Scientist: The target is an Lrp/AsnC family transcriptional regulator: MEVQTEMTGTLGKYYGNKIVTALIGIETDVNLVETIGRELAKENNVEDVLIVTGQFDIVLKVRFPDYEEFQRFIVNRLSRMSGIKGSKTMMVLSIKKEMGKNLGA

The starting binder is a nanobody, numbered sequentially along its chain: QVQLQESGGGLVQAGGSLRLSCAASGTDFSINTAGWYRQAPGKEREFVATINKDDDTHYADSVKGRFTISRDNAKNTVYLQMNSLKPEDTAVYYCAVMEIGIDMRRYWGQGTQVTVSS

The predicted pose of the binder on its target:
Amino acid sequence: MEVQTEMTGTLGKYYGNKIVTALIGIETDVNLVETIGRELAKENNVEDVLIVTGQFDIVLKVRFPDYEEFQRFIVNRLSRMSGIKGSKTMMVLSIKKEMGKNLGA
Amino acid sequence: QVQLQESGGGLVQAGGSLRLSCAASGTDFSINTAGWYRQAPGKEREFVATINKDDDTHYADSVKGRFTISRDNAKNTVYLQMNSLKPEDTAVYYCAVMEIGIDMRRYWGQGTQVTVSS
């Protein structure tokens, strides 16, 4: 699985130069949720791994130095874990509070 | 709807070769990532090889140098050439297509059995 260096158009260029913070909803095979959660918790750029109810089985919070590294995580890590059926990304535009700390701005 | 159909599996002696094929409909290998995965009895399905839209390839360490993934866009078909086969390569081999952007969705074929006898 290869990482595209830039996505086409303006979005790839914008995110390629800035820190990427995202939430990723992951759908897994039912019997593999715990195993996948533990494996993802080993990743340096994964800040939170939460096993959840609802539409997804796992929600990640990730932080990467740029869009290229974020894309490599999707392509090289998530896609190679056969127990992952799919993922949906919510790009974080700003953080108002984190770990109980009001960040305001 | 996405459908993937594997073929080319079978029984082969150790040291032999097989070529697997995967034909797709409802998706286009020329713009997506395709891959092969395998599952031995009692084990989890594991990654074998991928090829992206730019023909960049990646392999599991256990198959590097012996297996080659390739693509024929005109036939919308992906191949896995398996050489120097070992009994530990025995598994059901699954084709997959990954529609990857900021999101990812994987679709699986039905699988083809490869059995390598000693």

Where do they meet?

Colleague: Every structure and binding verdict here is a prediction from a modelled interface, not a measurement. The site spans the target's helical residues from Y67 to R80, a loop around S82, and the strand from K85 to T89. The binder's CDR3 runs along that strand and against the helix, while its framework and CDR2 meet target S79, R80 and S82.

Scientist: Take M98->I/M104->Y. Binder M98 rests on target S79, and M104 touches target I74, L78 and G86 while its backbone bonds to S87.

Colleague: Predicted affinity is far lower than for the start, and no reliable pose emerges. Tyrosine may be too bulky between helix and strand, though the branched isoleucine could also contribute.

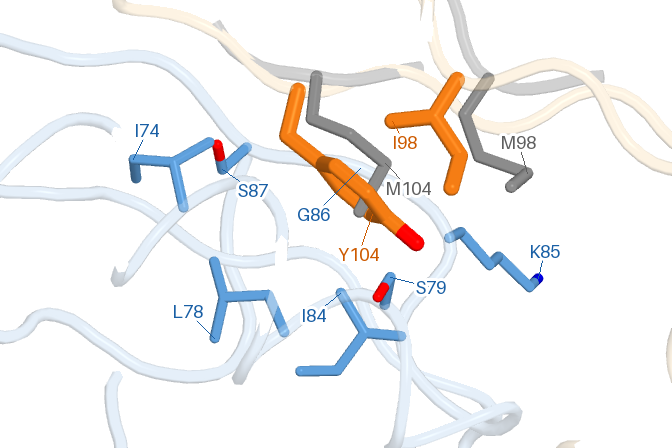
M104->Y/M98->I near target I74, L78, S79 and S87, with old side chains gray, new ones orange and target residues blue. Only one of the repeated predictions is pictured each time, with dashes for its possible hydrogen bonds; only those that persist from model to model count as bonds in the text.

Scientist: What about T33->P/H58->K/R106->N? T33 has no steady contact, H58 hydrogen-bonds to target R80, and R106 bonds to the target backbone at S79, M81, I84 and K85.

Colleague: The modelled interaction gets much weaker, with no dependable placement. Asparagine probably cannot match arginine's reach, and lysine may repel target R80.

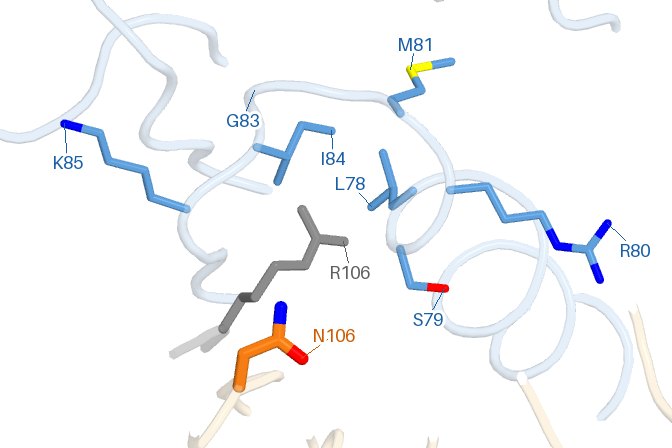
R106->N beside target S79, M81, I84 and K85.

Scientist: And D103->W/R106->E? Besides that arginine, it replaces an aspartate that salt-bridges target K88 and bonds to the T89 backbone.

Colleague: Predicted affinity falls sharply, and the pose is uncertain. Tryptophan cannot form the salt bridge, and glutamate likely suits backbone carbonyls poorly.

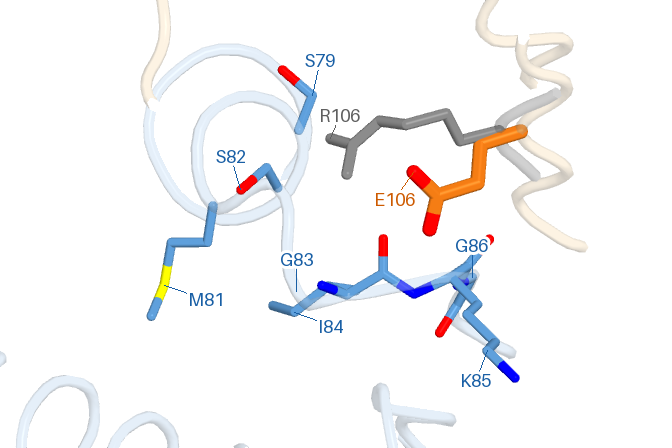
R106->E, overlaid on the earlier pose, near target S79, M81 and I84.

Scientist: Consider G101->L/I102->N/D103->E. G101's backbone bonds to target Q71, I102 lies against target Y67, F70 and T89, and D103 pairs with target K88.

Colleague: This candidate's modelled interaction is far weaker and has no trustworthy geometry. Polar asparagine against an aromatic patch is one plausible cause.

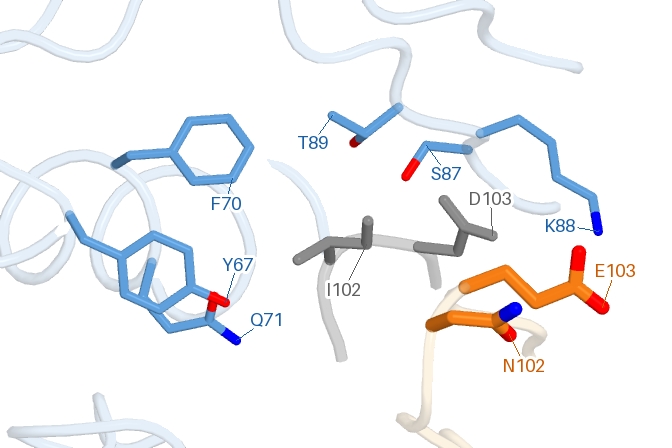
I102->N/D103->E, overlaid on the earlier pose, near target Y67, F70 and K88.

Scientist: How does T33->L/H58->D fare? T33 lacks a steady partner, while H58 leans on and bonds to target R80.

Colleague: Predicted affinity is higher, so this becomes the current lead. L33 touches target V75, D58 forms a salt bridge with target R80, and binder Y59 gains a backbone bond to that arginine. Nonpolar contact and charge pairing may both help.

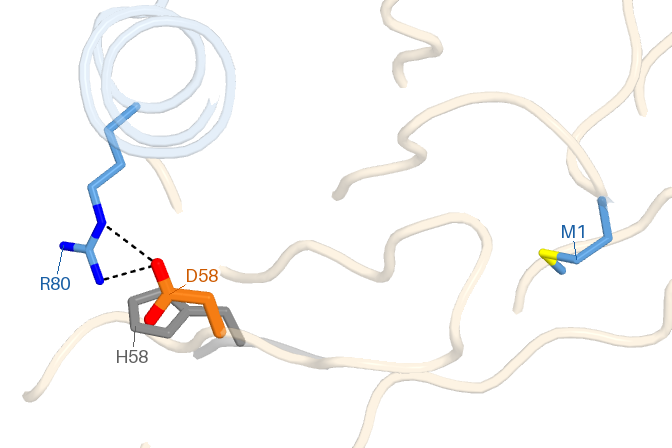
H58->D with target R80 and M1.

Scientist: On that lead, what does D56->S/I100->V do? D56 makes no lasting contact, and I100 touches target V75.

Colleague: The modelled interaction gets stronger, and both mutations carry forward. V100 touches target I74 instead, S56 stays unengaged, and binder R106 loses a bond to the target L78 backbone. These contacts don't explain the gain.

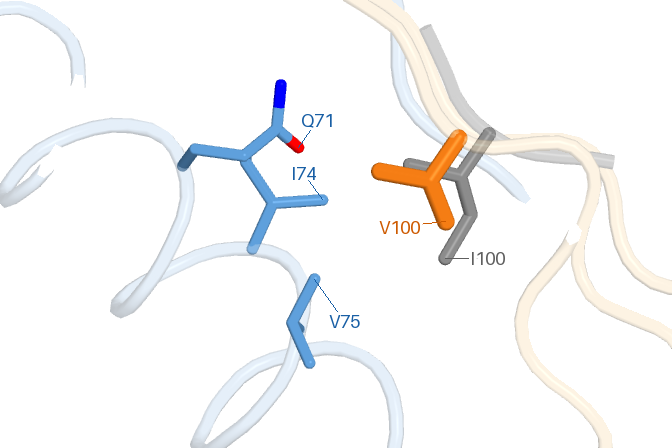
I100->V near target Q71, I74 and V75.

Scientist: Next is L33->T/M104->N. L33 meets target V75, and M104 touches target I74 while bonding through its backbone to S87.

Colleague: Predicted affinity is about unchanged, so the current lead stays. N104 keeps the backbone pairing with target S87 and has another bond to it. T33 only grazes the target, and binder I102 loses target Y67 and F70, but new contacts, including binder N52 with target N76, may compensate.

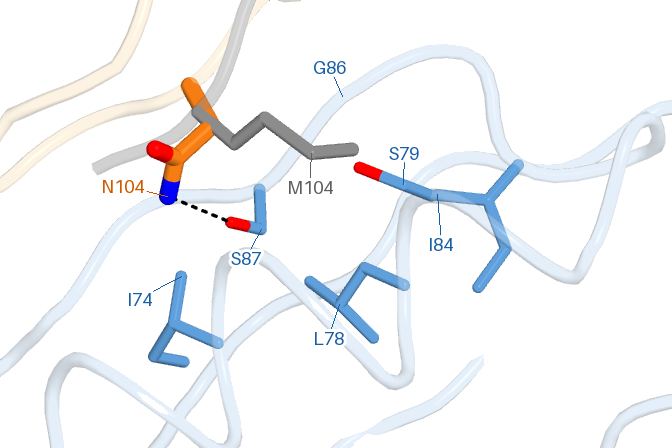
M104->N among target I74, L78 and S87.

Scientist: What of D103->G/R106->D? D103 contacts target K88 and T89, and R106 bonds along the target backbone from S79 to K85.

Colleague: The modelled interaction weakens greatly, leaving no convincing pose. Aspartate's side chain cannot donate arginine's hydrogen bonds, and glycine may loosen CDR3.

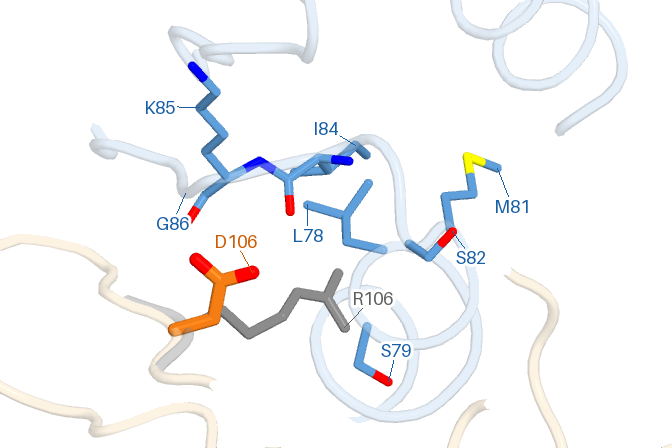
R106->D, overlaid on the earlier pose, near target S79, M81 and I84.

Scientist: And G101->V/R105->Q/R106->P? G101 bonds to target Q71, R105 brushes target K85, and R106 makes those backbone bonds.

Colleague: Predicted affinity is much lower. V101's backbone bonds to target Y67 and Q71, Q105 has no steady partner, and P106 merely rests on target K85 and G86. Proline lacks both arginine's donors and a backbone NH, which probably accounts for much of the loss.

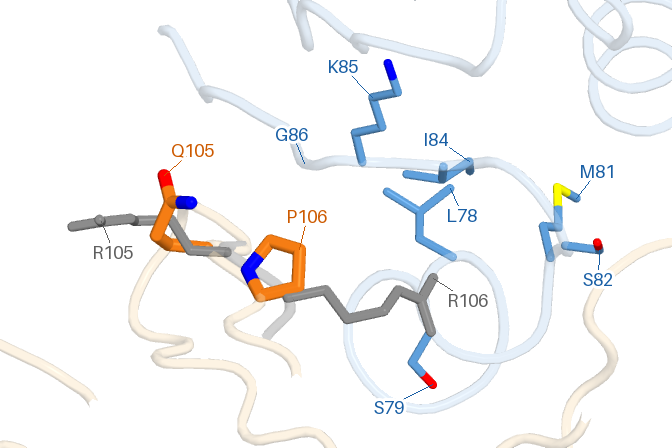
R106->P/R105->Q near target S79, K85 and G86.

Scientist: How about D103->E/R105->T? D103 lies against target K88 and bonds to the T89 backbone, while R105 skims target K85.

Colleague: The modelled interaction becomes far weaker. E103 still touches target K88 but loses the T89 bond, binder M104 loses one bond to target S87, and T105 hardly engages. Since glutamate keeps the charge, aspartate's length may be what matters.

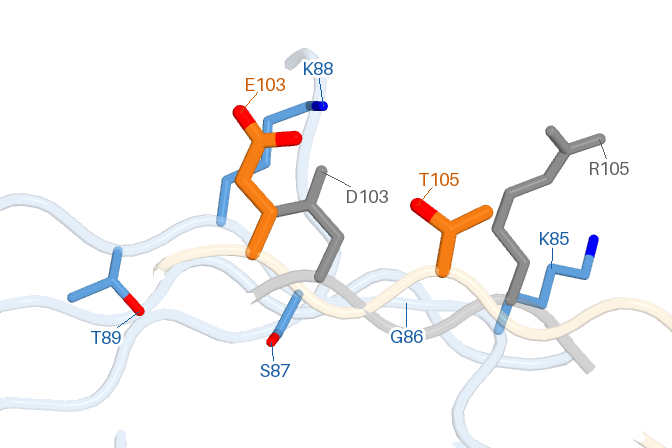
D103->E/R105->T along target K85 to T89.

Scientist: Then L33->P/I102->V? L33 touches target V75, and I102 reaches target Y67, F70 and T89.

Colleague: Predicted affinity drops steeply. V102 keeps target T89 but misses both aromatic rings, and P33 only brushes target S79. The pose shifts, and binder Y37 and R45 lose their bonds to target S79 and S82. The larger nonpolar side chains may help hold the binder's orientation.

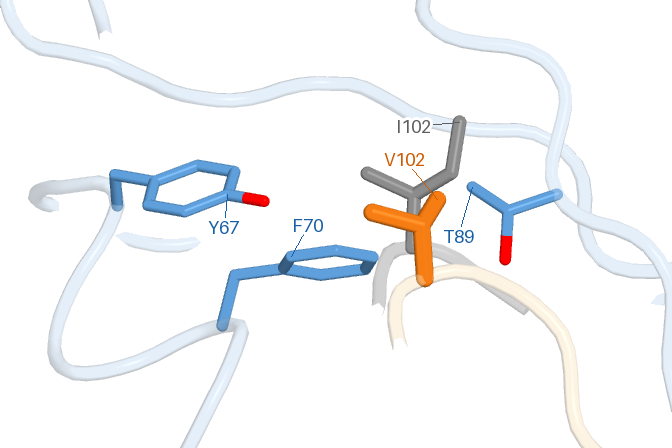
I102->V beside target Y67, F70 and T89.

Scientist: What happens with D28->N/I31->R/G101->P? The first two have no steady contacts, and G101's backbone bonds to target Q71.

Colleague: The modelled interaction gets stronger, making this candidate the current lead. P101 rests against target Q71 in place of that bond, while N28 and R31 remain unengaged. Binder V100 and M104 gain target V75 and L78 respectively, though I102 loses target F70. Proline may stiffen CDR3 usefully, but the more positive CDR1 could also matter.

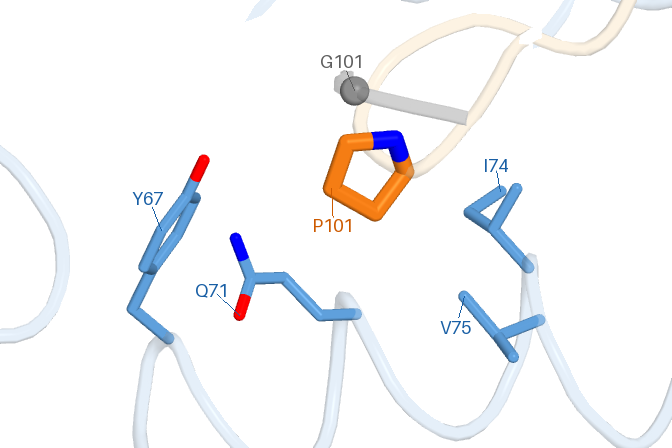
G101->P near target Y67, Q71, I74 and V75.

Scientist: From there, Y59->I/D103->Y? Y59's backbone bonds to target R80, and D103 contacts target K88 and T89.

Colleague: Predicted affinity is far lower. I59 scarcely reaches target R80, and Y103 touches target K88 without bonding to T89. Binder M104 again loses a bond to target S87, suggesting that aspartate helps align CDR3 with the strand.

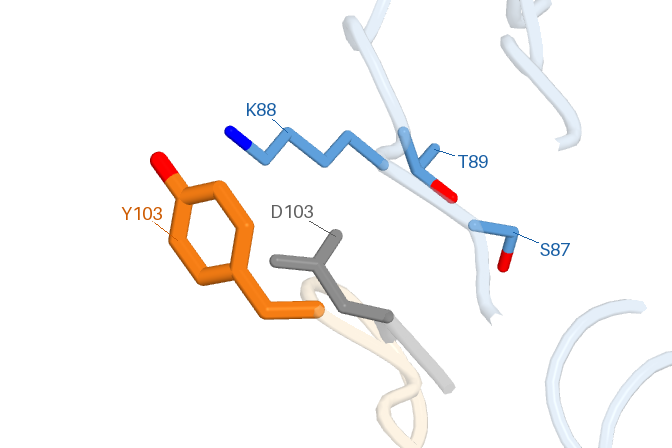
D103->Y beside target S87, K88 and T89.

Scientist: And D58->T/M98->L? D58 salt-bridges target R80, and M98 sits against target S79.

Colleague: A much weaker modelled interaction results. L98 retains its contact, but T58 only grazes target N76 and R80, and binder Y59 loses its bond to R80. The missing charge pair is the likelier cause.

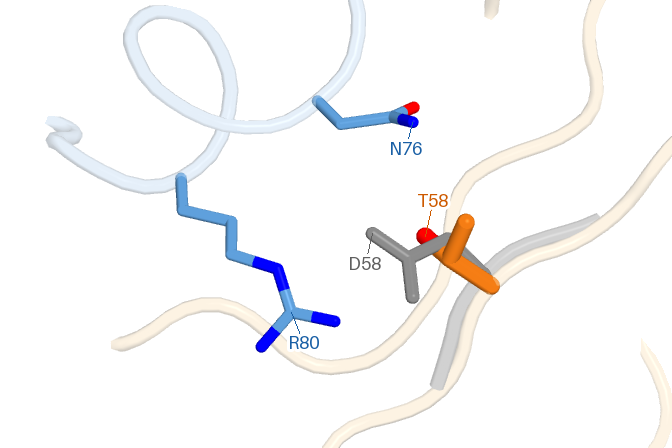
D58->T near target N76 and R80.

Scientist: Consider P101->I/I102->T/R105->N. P101 touches target Q71, I102 meets target Y67 and T89, and R105 skims target K85 and G86.

Colleague: Predicted affinity falls a long way, despite new bonds from I101's backbone to target Y67 and Q71 and from N105 to target K88. T102 keeps target T89 and trades Y67 for F70. Lost rigidity and nonpolar surface may outweigh the added bonds.

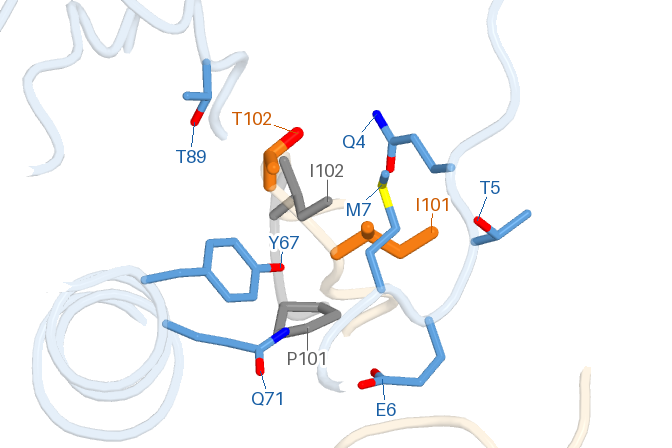
I102->T/P101->I near target Y67, Q71 and T89.

Scientist: What about L33->N/N52->S/R106->I? L33 rests on target V75, N52 brushes it, and R106 bonds to the target loop's backbone.

Colleague: The modelled interaction is far weaker, without a settled pose. Isoleucine's side chain cannot hydrogen-bond to the loop, and asparagine probably suits target V75 less well.

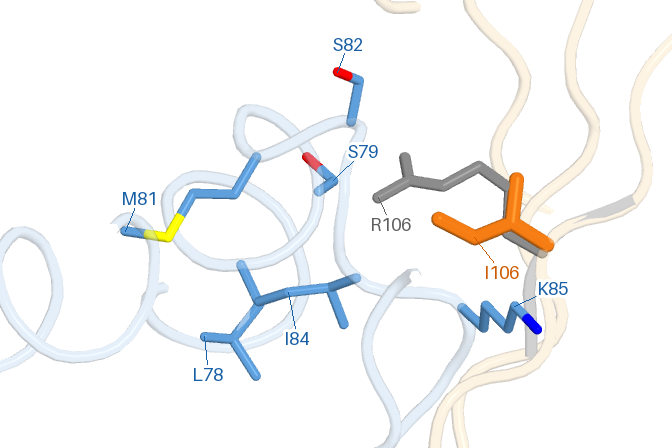
R106->I, overlaid on the earlier pose, near target S79, M81 and I84.

Scientist: And P101->S/R105->K/R106->K? P101 touches target Q71, R105 grazes the strand, and R106 lies against target S82 while making its backbone bonds.

Colleague: Predicted affinity is much lower, although K106 bonds to the same target residues. S101 and K105 make only glancing contact, and binder Y59 loses its bond to target R80. Lysine may imitate arginine imperfectly, or losing proline may loosen CDR3; the contacts don't settle it.

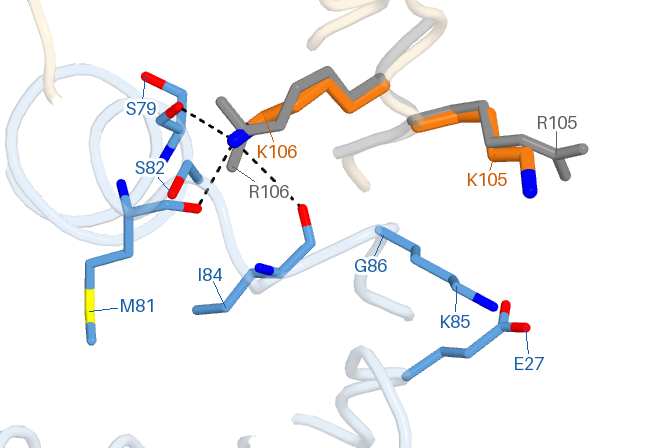
R106->K/R105->K near target S79, M81, I84 and K85.

Scientist: Which candidate comes out best overall?

Colleague: The one carrying D28->N/I31->R/T33->L/D56->S/H58->D/I100->V/G101->P, with a confidently modelled interface and far higher predicted affinity than the start: QVQLQESGGGLVQAGGSLRLSCAASGTNFSRNLAGWYRQAPGKEREFVATINKDDSTDYADSVKGRFTISRDNAKNTVYLQMNSLKPEDTAVYYCAVMEVPIDMRRYWGQGTQVTVSS

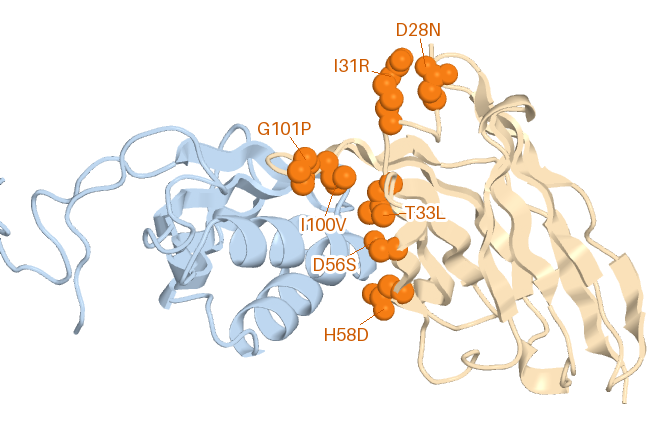
The whole final complex, with the target pale blue, the binder pale orange and side chains that differ from the start as orange spheres.

Scientist: So what does this target want from a binder?

Colleague: The mutations always come in groups, so individual roles are inferred. The predictions favor a CDR3 paired with the target strand, with arginine at binder 106 bonding to the loop backbone and aspartate at 103 reaching target T89. Along the helix, they favor aspartate at binder 58 opposite target R80, and nonpolar side chains: leucine at 33, valine at 100, proline at 101 and isoleucine at 102. Binder 104 pairs through its backbone and appears to accept methionine or asparagine. The predictions argue against replacing binder R106 or D103, even conservatively, removing the negative charge at 58, putting tyrosine at 104, or making 102 smaller or polar.